The target is an S-protein homolog from the Solanaceae, with this sequence: MTKNFFILLIIFLYITNGKVDSRIEVHVVDALPNNDIPLSLHCASKDDDLGYHYPKVGDDFHFHFYPKLFGHTLFFCHFWWGKKDAAFDVYTYELSPNCSWDDRSISYCYWKVQEDGFYMGPSLNEVKKMHDWN

The starting design is a minibinder of 67 residues: NNNFSPAQRELLIAIARELIRMLKEEMDRRERKIEEAGREATEEEREMDRELLNMYTYFRTQLRALQ

Predicted complex (target, then binder):
């Protein structure tokens, strides 16, 4: 990184003084075929336990956070559906390219929980498969 | 964000865009270097690339919020 990068970084940090309202929303949507078998999920980061949730088909469990210049944001979820389960990261900075990056003030990261696995993308209509059930 | 004058907002947008551009160029340069060497990234290289990605992600969220 050049000297110019650090000069601009320092100027940006000085002027903003942490006052830019920038947030990321992670949405976990129950897209299972029906409610005959209930879905359970538990999500957490190092600092925040988001608790246990029991969405029905169509429900949207979501949370938000603010990105850090230094350090790492990681949210992990565990899902149970009958005899199946799965556990994985639902947000890391490596996953962030799968979230919305258009000119809106909020970055949206959507997860769809489906019968055949878990899909992620910038909207419910633009997702790709990321994980299977175990 | 009502914390900034129009002139400050325009300056911050320009700075964020330039920081993002420089970060993307550096990440791409580092990726090409390892690919051309025909080897896997070292742990040190992976950690630096993660730090670059963190900063890149941070400034993209800042830029979106300023616009």
């Amino acid at each position: 990184m050049t000297k110019n990068f650090f000069i601009l970084l320092i100027i940006f940090l000085y002027i903003t003084n942490g006052k830019v309202d920038s947030r990321i929303e992670v949405h976990v949507v129950d897209a299972l075929p029906n409610n005959d078998i209930p879905l359970s999920l538990h999500c957490a980061s190092k600092d925040d336990d988001l608790g246990y949730h029991y969405p029905k088909v169509g429900d949207d469990f979501h949370f938000h956070f603010y990105p850090k210049l230094f350090g790492h944001t990681l949210f992990f979820c565990h899902f149970w559906w009958g005899k199946k389960d799965a556990a994985f990261d639902v947000y890391t900075y490596e996953l962030s390219p799968n979230c919305s990056w258009d000119d809106r003030s909020i970055s949206y990261c959507y997860w769809k929980v489906q019968e055949d696995g878990f899909y992620m993308g910038p909207s419910l209509n633009e997702v790709k498969k990321m994980h299977d059930w175990n | 964000n009502n914390n900034f004058s129009p002139a400050q907002r325009e300056l911050l947008i320009a700075i964020a865009r330039e920081l993002i551009r420089m970060l993307k160029e550096e990440m791409d340069r580092r990726e090409r270097k390892i690919e051309e060497a025909g080897r896997e990234a070292t742990e040190e290289e992976r950690e630096m690339d993660r730090e670059l990605l963190n900063m890149y992600t941070y400034f993209r969220t800042q830029l979106r919020a300023l616009q």

The site has two adjoining parts. The binder's first helix lies along the target's largely hydrophobic N-terminal helix, which presents F5, L8, L9, F12 and I15. The binder's second helix meets that face too, and extends across the target's P67 to H72 loop to a mixed aromatic and polar surface running from Y93 to S107. All structures here are computer models, and every effect on binding is a prediction drawn from them rather than a measurement. Each step makes one or more replacements in the incumbent, the best binder so far, and is judged against it.

The first step is R to Q at position 60, where the arginine of the second helix rests against target W101. Predicted binding is essentially unchanged, and the starting design remains the incumbent. The glutamine only grazes the tryptophan, which suggests that the original contact contributes little.

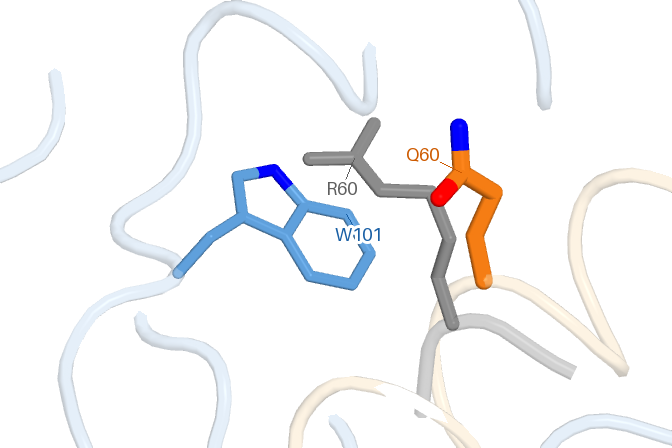
R to Q at position 60 beside target W101, with the old side chain in gray, the new one in orange and the target's residues in blue. Here and below, any dashes link polar atoms that lie close in one sampled model; the text goes by what most predictions agree on, which may be fewer bonds.

Next comes A to E at position 16, a first-helix alanine in marginal contact with target F12. The variant is predicted to bind worse and is set aside. The glutamate reaches F12, while binder I15 loses its contact with that ring. Placing a carboxylate against a hydrophobic face probably costs more than the added contact returns.

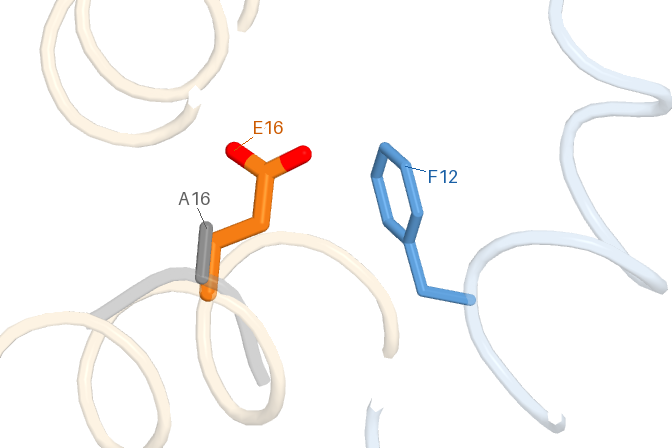
A to E at position 16, shown with target F12.

The replacement F to T at position 59 concerns a ring seated among target L9, F12 and L69. The result is a large predicted loss. The variant cannot be placed reliably on the target, so its contacts are unknown. A plausible reading is that threonine is too short to bridge the target's helix and loop.

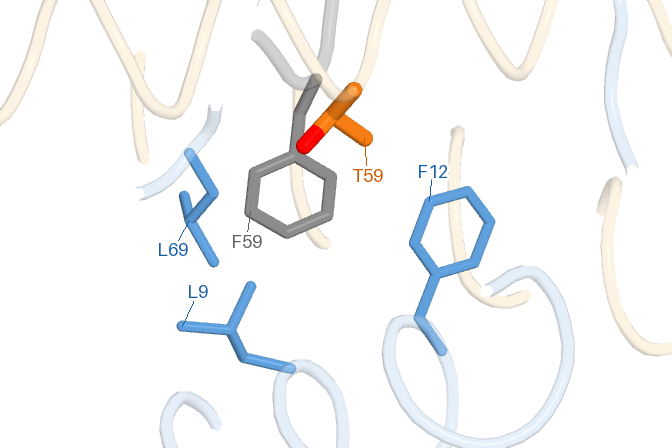
F to T at position 59, with target L9, F12 and L69.

In the binder's N-terminal loop, N to D at position 3 alters a residue that hydrogen-bonds to the backbone of target K19. The prediction hardly moves, and the incumbent stays. The aspartate finds no stable partner, so the original bond appears dispensable.

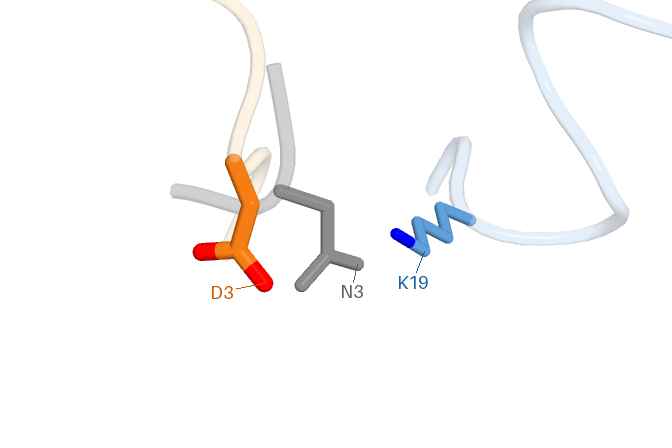
N to D at position 3, with target K19.

The following step is T to F at position 61, where threonine touches target I24, P67 and W101. This brings a predicted gain, and the variant becomes the incumbent. The phenylalanine keeps those neighbours and reaches target S107, while its backbone hydrogen-bonds to target S22. Binder R64 also gains a bond to the backbone of target D103. The ring probably fills a mostly nonpolar recess that threonine leaves partly empty.

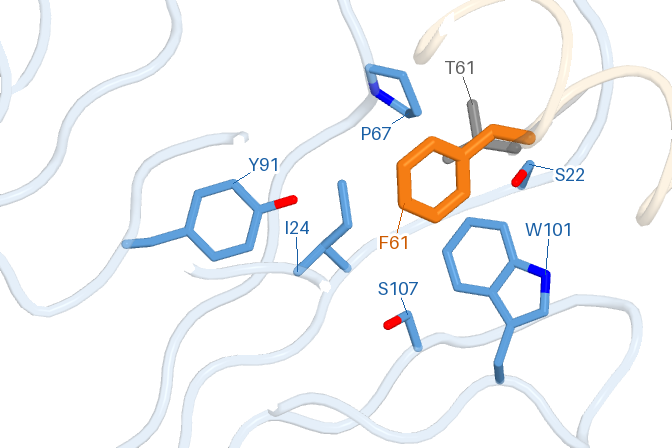
T to F at position 61, among target S22, I24, P67, Y91, W101 and S107.

With F to Y at position 59, a hydroxyl is added to the ring that meets target L9, F12 and L69. Predicted binding is about the same, and phenylalanine is retained. The tyrosine holds F12 and L69 but not L9. Set beside the threonine result, this suggests that an aromatic ring of about this size is what matters.

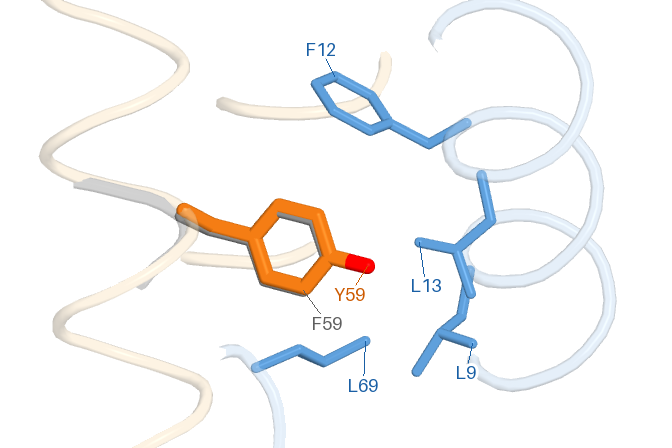
F to Y at position 59, with target L9, F12, L13 and L69.

One step then combines L to K at position 12, L to A at position 23, E to S at position 26 and L to E at position 52. Beforehand, binder L12 lies against target F12, I15 and T16, and binder L23 against target M1 and F5. Binder E26 touches M1, which binder L52 only brushes. The combination is predicted to weaken binding. The lysine loses target F12 and the alanine scarcely reaches its neighbours, although the serine and the new glutamate both contact M1. Thinner hydrophobic cover of the target helix is a likely cause, but no single replacement can be blamed.

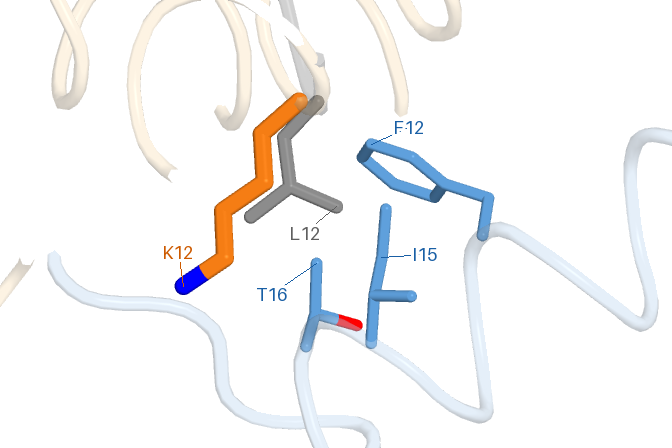
L to K at position 12, with target F12, I15 and T16.

The replacement F to W at position 61 enlarges the ring that sits among target I24, P67, W101 and S107. A predicted loss follows, so phenylalanine stays. Tryptophan keeps these neighbours, but the backbone hydrogen bond to target S22 disappears, as does the bond from binder R64 to target D103. The recess seems to suit a medium-sized ring, with extra bulk disturbing nearby polar contacts.

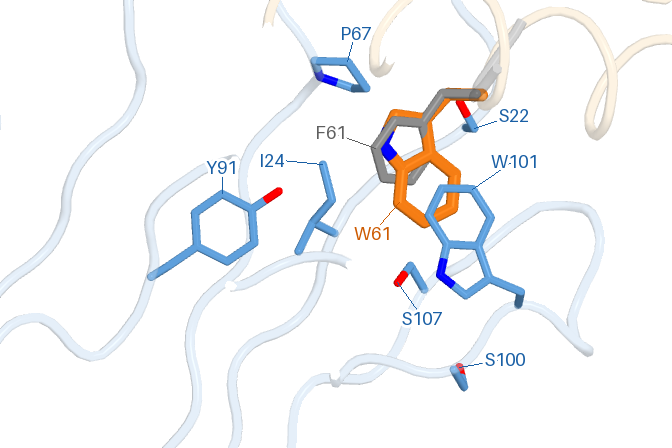
F to W at position 61, among target residues including S22, I24, P67, W101 and S107.

Near the start of the first helix, Q to K at position 8 changes a residue that just skims target I15. The variant is predicted to bind better and takes over as incumbent. The lysine settles against that isoleucine, presumably through its methylene groups. Farther off, binder L53 regains target Y93 and binder R64 adds a hydrogen bond to target S107, so the benefit may not be wholly local.

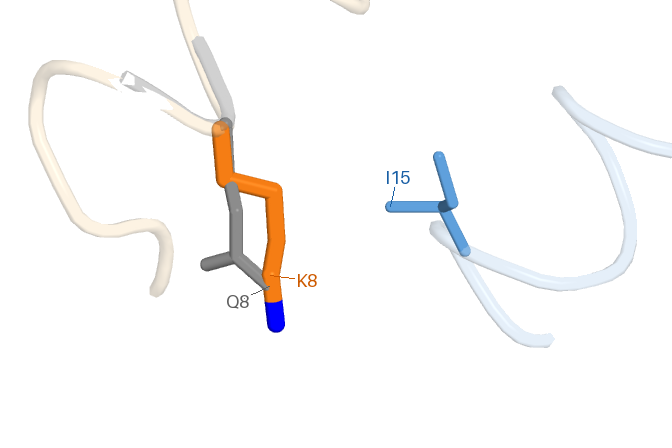
Q to K at position 8, beside target I15.

The next replacement is R to E at position 64. The arginine lies against target W101 and hydrogen-bonds to target S22 and S107 and to the backbone of D103, R104 and I106. Reversing the charge is predicted to weaken binding. The glutamate makes only glancing contact with target W101, D102 and D103. It is shorter, cannot donate hydrogen bonds as arginine does, and is probably repelled by the aspartates.

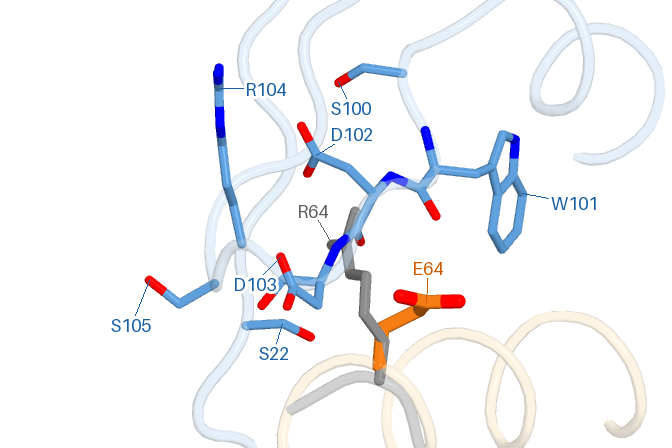
R to E at position 64, with target S22 and the stretch from S100 to S105.

Another step makes E to Y at position 26, where glutamate touches target M1. The outcome is a predicted loss. Tyrosine touches the same methionine, so the local contacts offer no explanation. At a distance, binder R64 loses its bonds to target S22 and D103, which may contribute.

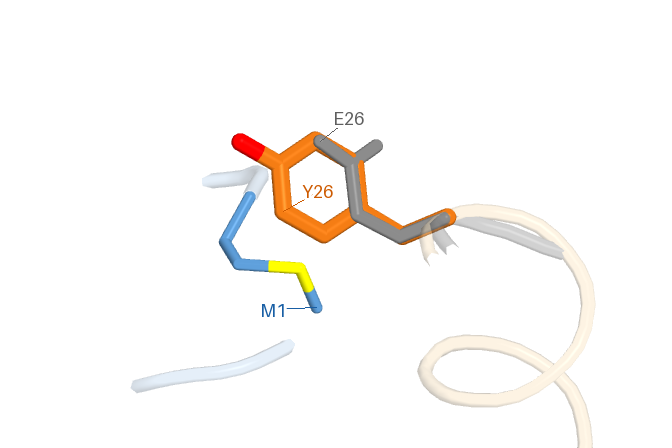
E to Y at position 26, beside target M1.

Four replacements then arrive together: L to V at position 23, E to D at position 47, F to D at position 59 and L to K at position 66. In the incumbent, L23 meets target F5, E47 has no regular partner, F59 meets target L9, F12 and L69, and L66 meets target F12 and V20. This variant is predicted to bind far worse, and no dependable model of its complex emerges. The charges introduced at positions 59 and 66, both beside target F12, are plausible causes, though neither is tested alone.

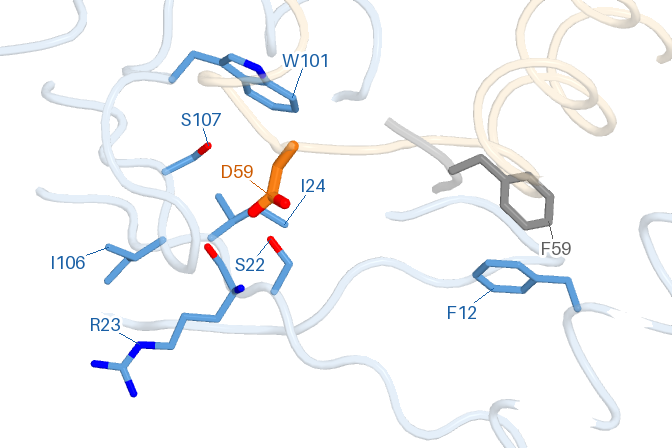
F to D at position 59, with the variant laid onto the earlier design's pose and target residues including F12, S22, I24 and W101 drawn.

The next step joins E to I at position 18, R to K at position 46, M to E at position 48 and T to Y at position 57. Binder E18 touches target L8 and binder T57 touches target Y93, while the other two make no lasting contact. Together they are predicted to strengthen binding, and all four pass into the incumbent. The isoleucine stays on L8, positions 46 and 48 remain unengaged, and the tyrosine spreads over target Y93, S96, P97 and W101. Broader aromatic contact and a nonpolar partner for L8 could each help, but their shares cannot be separated.

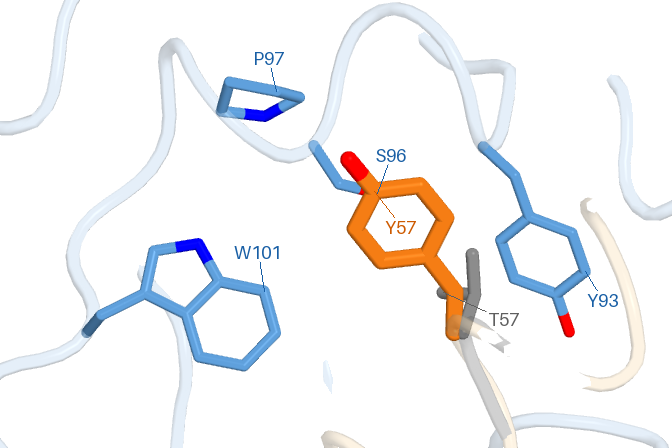
T to Y at position 57, with target Y93, S96, P97 and W101.

Another combination comprises F to T at position 4, Y to D at position 58, F to W at position 59 and R to Q at position 64. Binder F4 contacts target T16 and V20, and binder Y58 lies along target P67, K68 and L69. Binder F59 sits among target L9, F12 and L69, while binder R64 bonds to target S22 and the D103 to S107 segment. The predicted loss is large, and the binder's placement is too uncertain for contacts to be read. Several parts of the interface are probably disturbed at once.

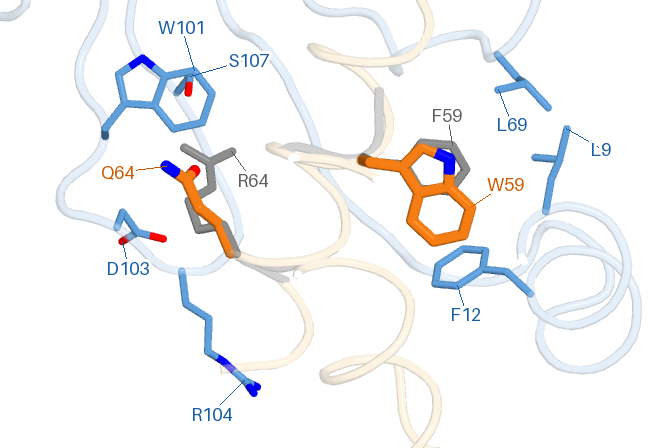
R to Q at position 64 and F to W at position 59, laid onto the earlier design's pose, with target L9, F12, L69, W101, D103, R104 and S107.

Taken singly, Y to L at position 58 exchanges the ring lying along target P67, K68 and L69 for a branched chain. The design is predicted to bind worse. Leucine keeps those partners and adds target V20, but binder M55 loses target L69 and binder L66 loses V20. The flat ring may fit the loop in a way that also supports its neighbours' packing.

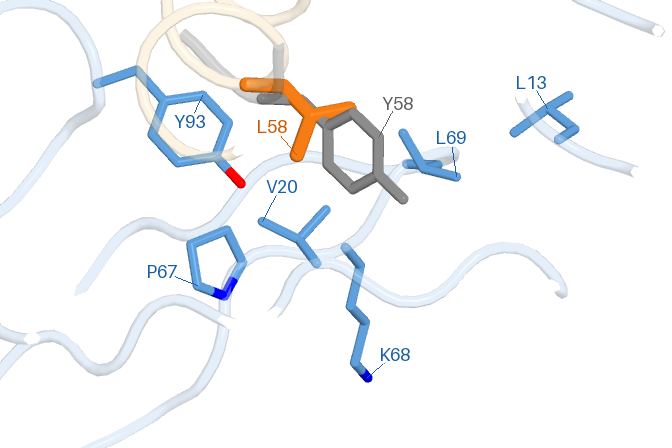
Y to L at position 58, with target L13, V20, P67, K68, L69 and Y93.

In the first helix, L to F at position 19 alters a residue nestled among target F5, L8 and L9. A large predicted loss results. Phenylalanine meets the same residues, yet binder M22, L23 and E26 lose contact with target N4, F5 and M1, respectively. The larger ring probably wedges the helices apart at that end.

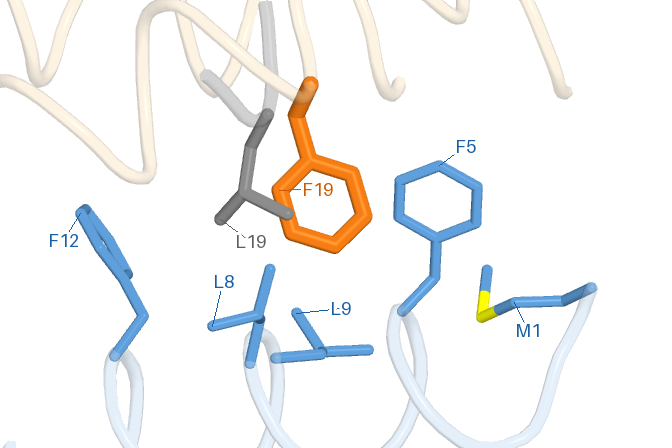
L to F at position 19, with target M1, F5, L8, L9 and F12.

A further step brings N to Y at position 1, F to Y at position 4, M to Q at position 22 and L to K at position 23. Binder N1 lightly brushes target K19 and D21, and binder F4 rests on target T16 and V20. Binder M22 and L23 cover target F5, with M22 also reaching target N4. The set is predicted to weaken binding greatly. Binder Y1 gains hydrogen bonds to K19 and D21 and binder K23 still meets F5, but the new residues at positions 4 and 22 keep only faint contact. The added bonds apparently fail to offset the lost nonpolar packing, although individual effects are unresolved.

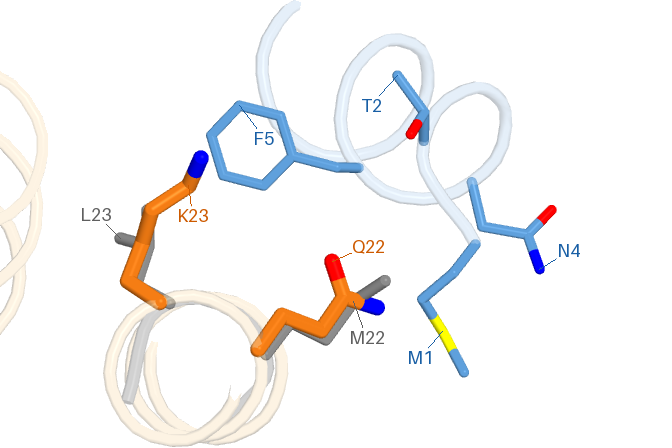
M to Q at position 22 and L to K at position 23, with target M1, T2, N4 and F5.

The replacement Y to D at position 58 is now made alone, at the tyrosine that borders target P67, K68 and L69. The variant is predicted to bind far worse. Of those partners, aspartate retains only L69. Since leucine is less damaging here, the loop probably calls for nonpolar surface as well as a suitable shape. This replacement could also account for much of the loss in the earlier combination containing it.

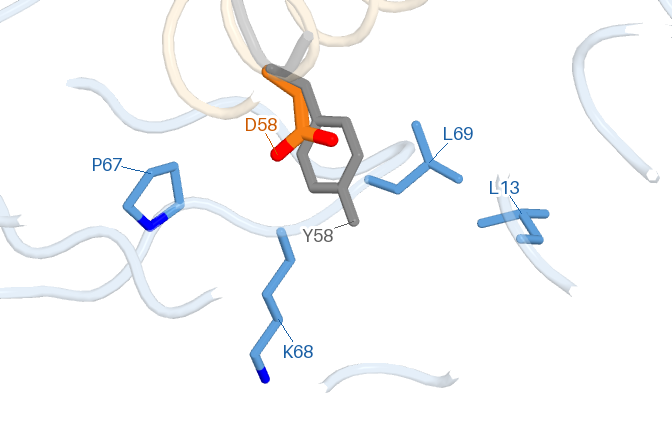
Y to D at position 58, with target L13, P67, K68 and L69.

The best design overall carries Q to K at position 8, E to I at position 18, R to K at position 46, M to E at position 48, T to Y at position 57 and T to F at position 61. It is predicted to bind far better than the starting design, and its interface is modelled with confidence.

Its sequence is: NNNFSPAKRELLIAIARILIRMLKEEMDRRERKIEEAGREATEEEKEEDRELLNMYYYFRFQLRALQ

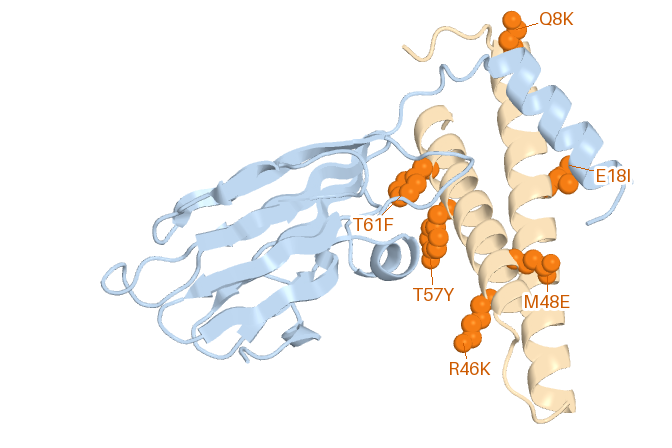
The whole final complex, with the target in pale blue, the binder in pale orange and the side chains that differ from the start as orange spheres.

Along the target's N-terminal helix, the predictions favor a close-fitting hydrophobic face, supplied by binder L12, I15, L19, M22 and L23 and flanked by F4 and L66. Leucine is strongly preferred to phenylalanine at position 19, whereas support for the others comes from contacts or combined replacements. Lysine suits position 8 at the rim, but glutamate is disfavored at position 16, facing target F12.

On the binder's second helix, the predictions favor an aromatic cluster: tyrosine at 58 along the target's P67 to L69 stretch, phenylalanine or tyrosine at 59 between target F12 and L69, and phenylalanine at 61 among target I24, P67 and W101. Tyrosine at 57 fits this pattern, though it is never tested alone. Position 64 favors arginine, a long hydrogen-bond donor for the target's D103 to S107 segment, while positions 3 and 60 tolerate the changes tried. The things to avoid are small polar or acidic residues at 58 and 59, a negative charge at 64, tyrosine at 26, and anything that overfills positions 19 and 61, where a larger side chain can keep its own neighbours while contacts around it are lost.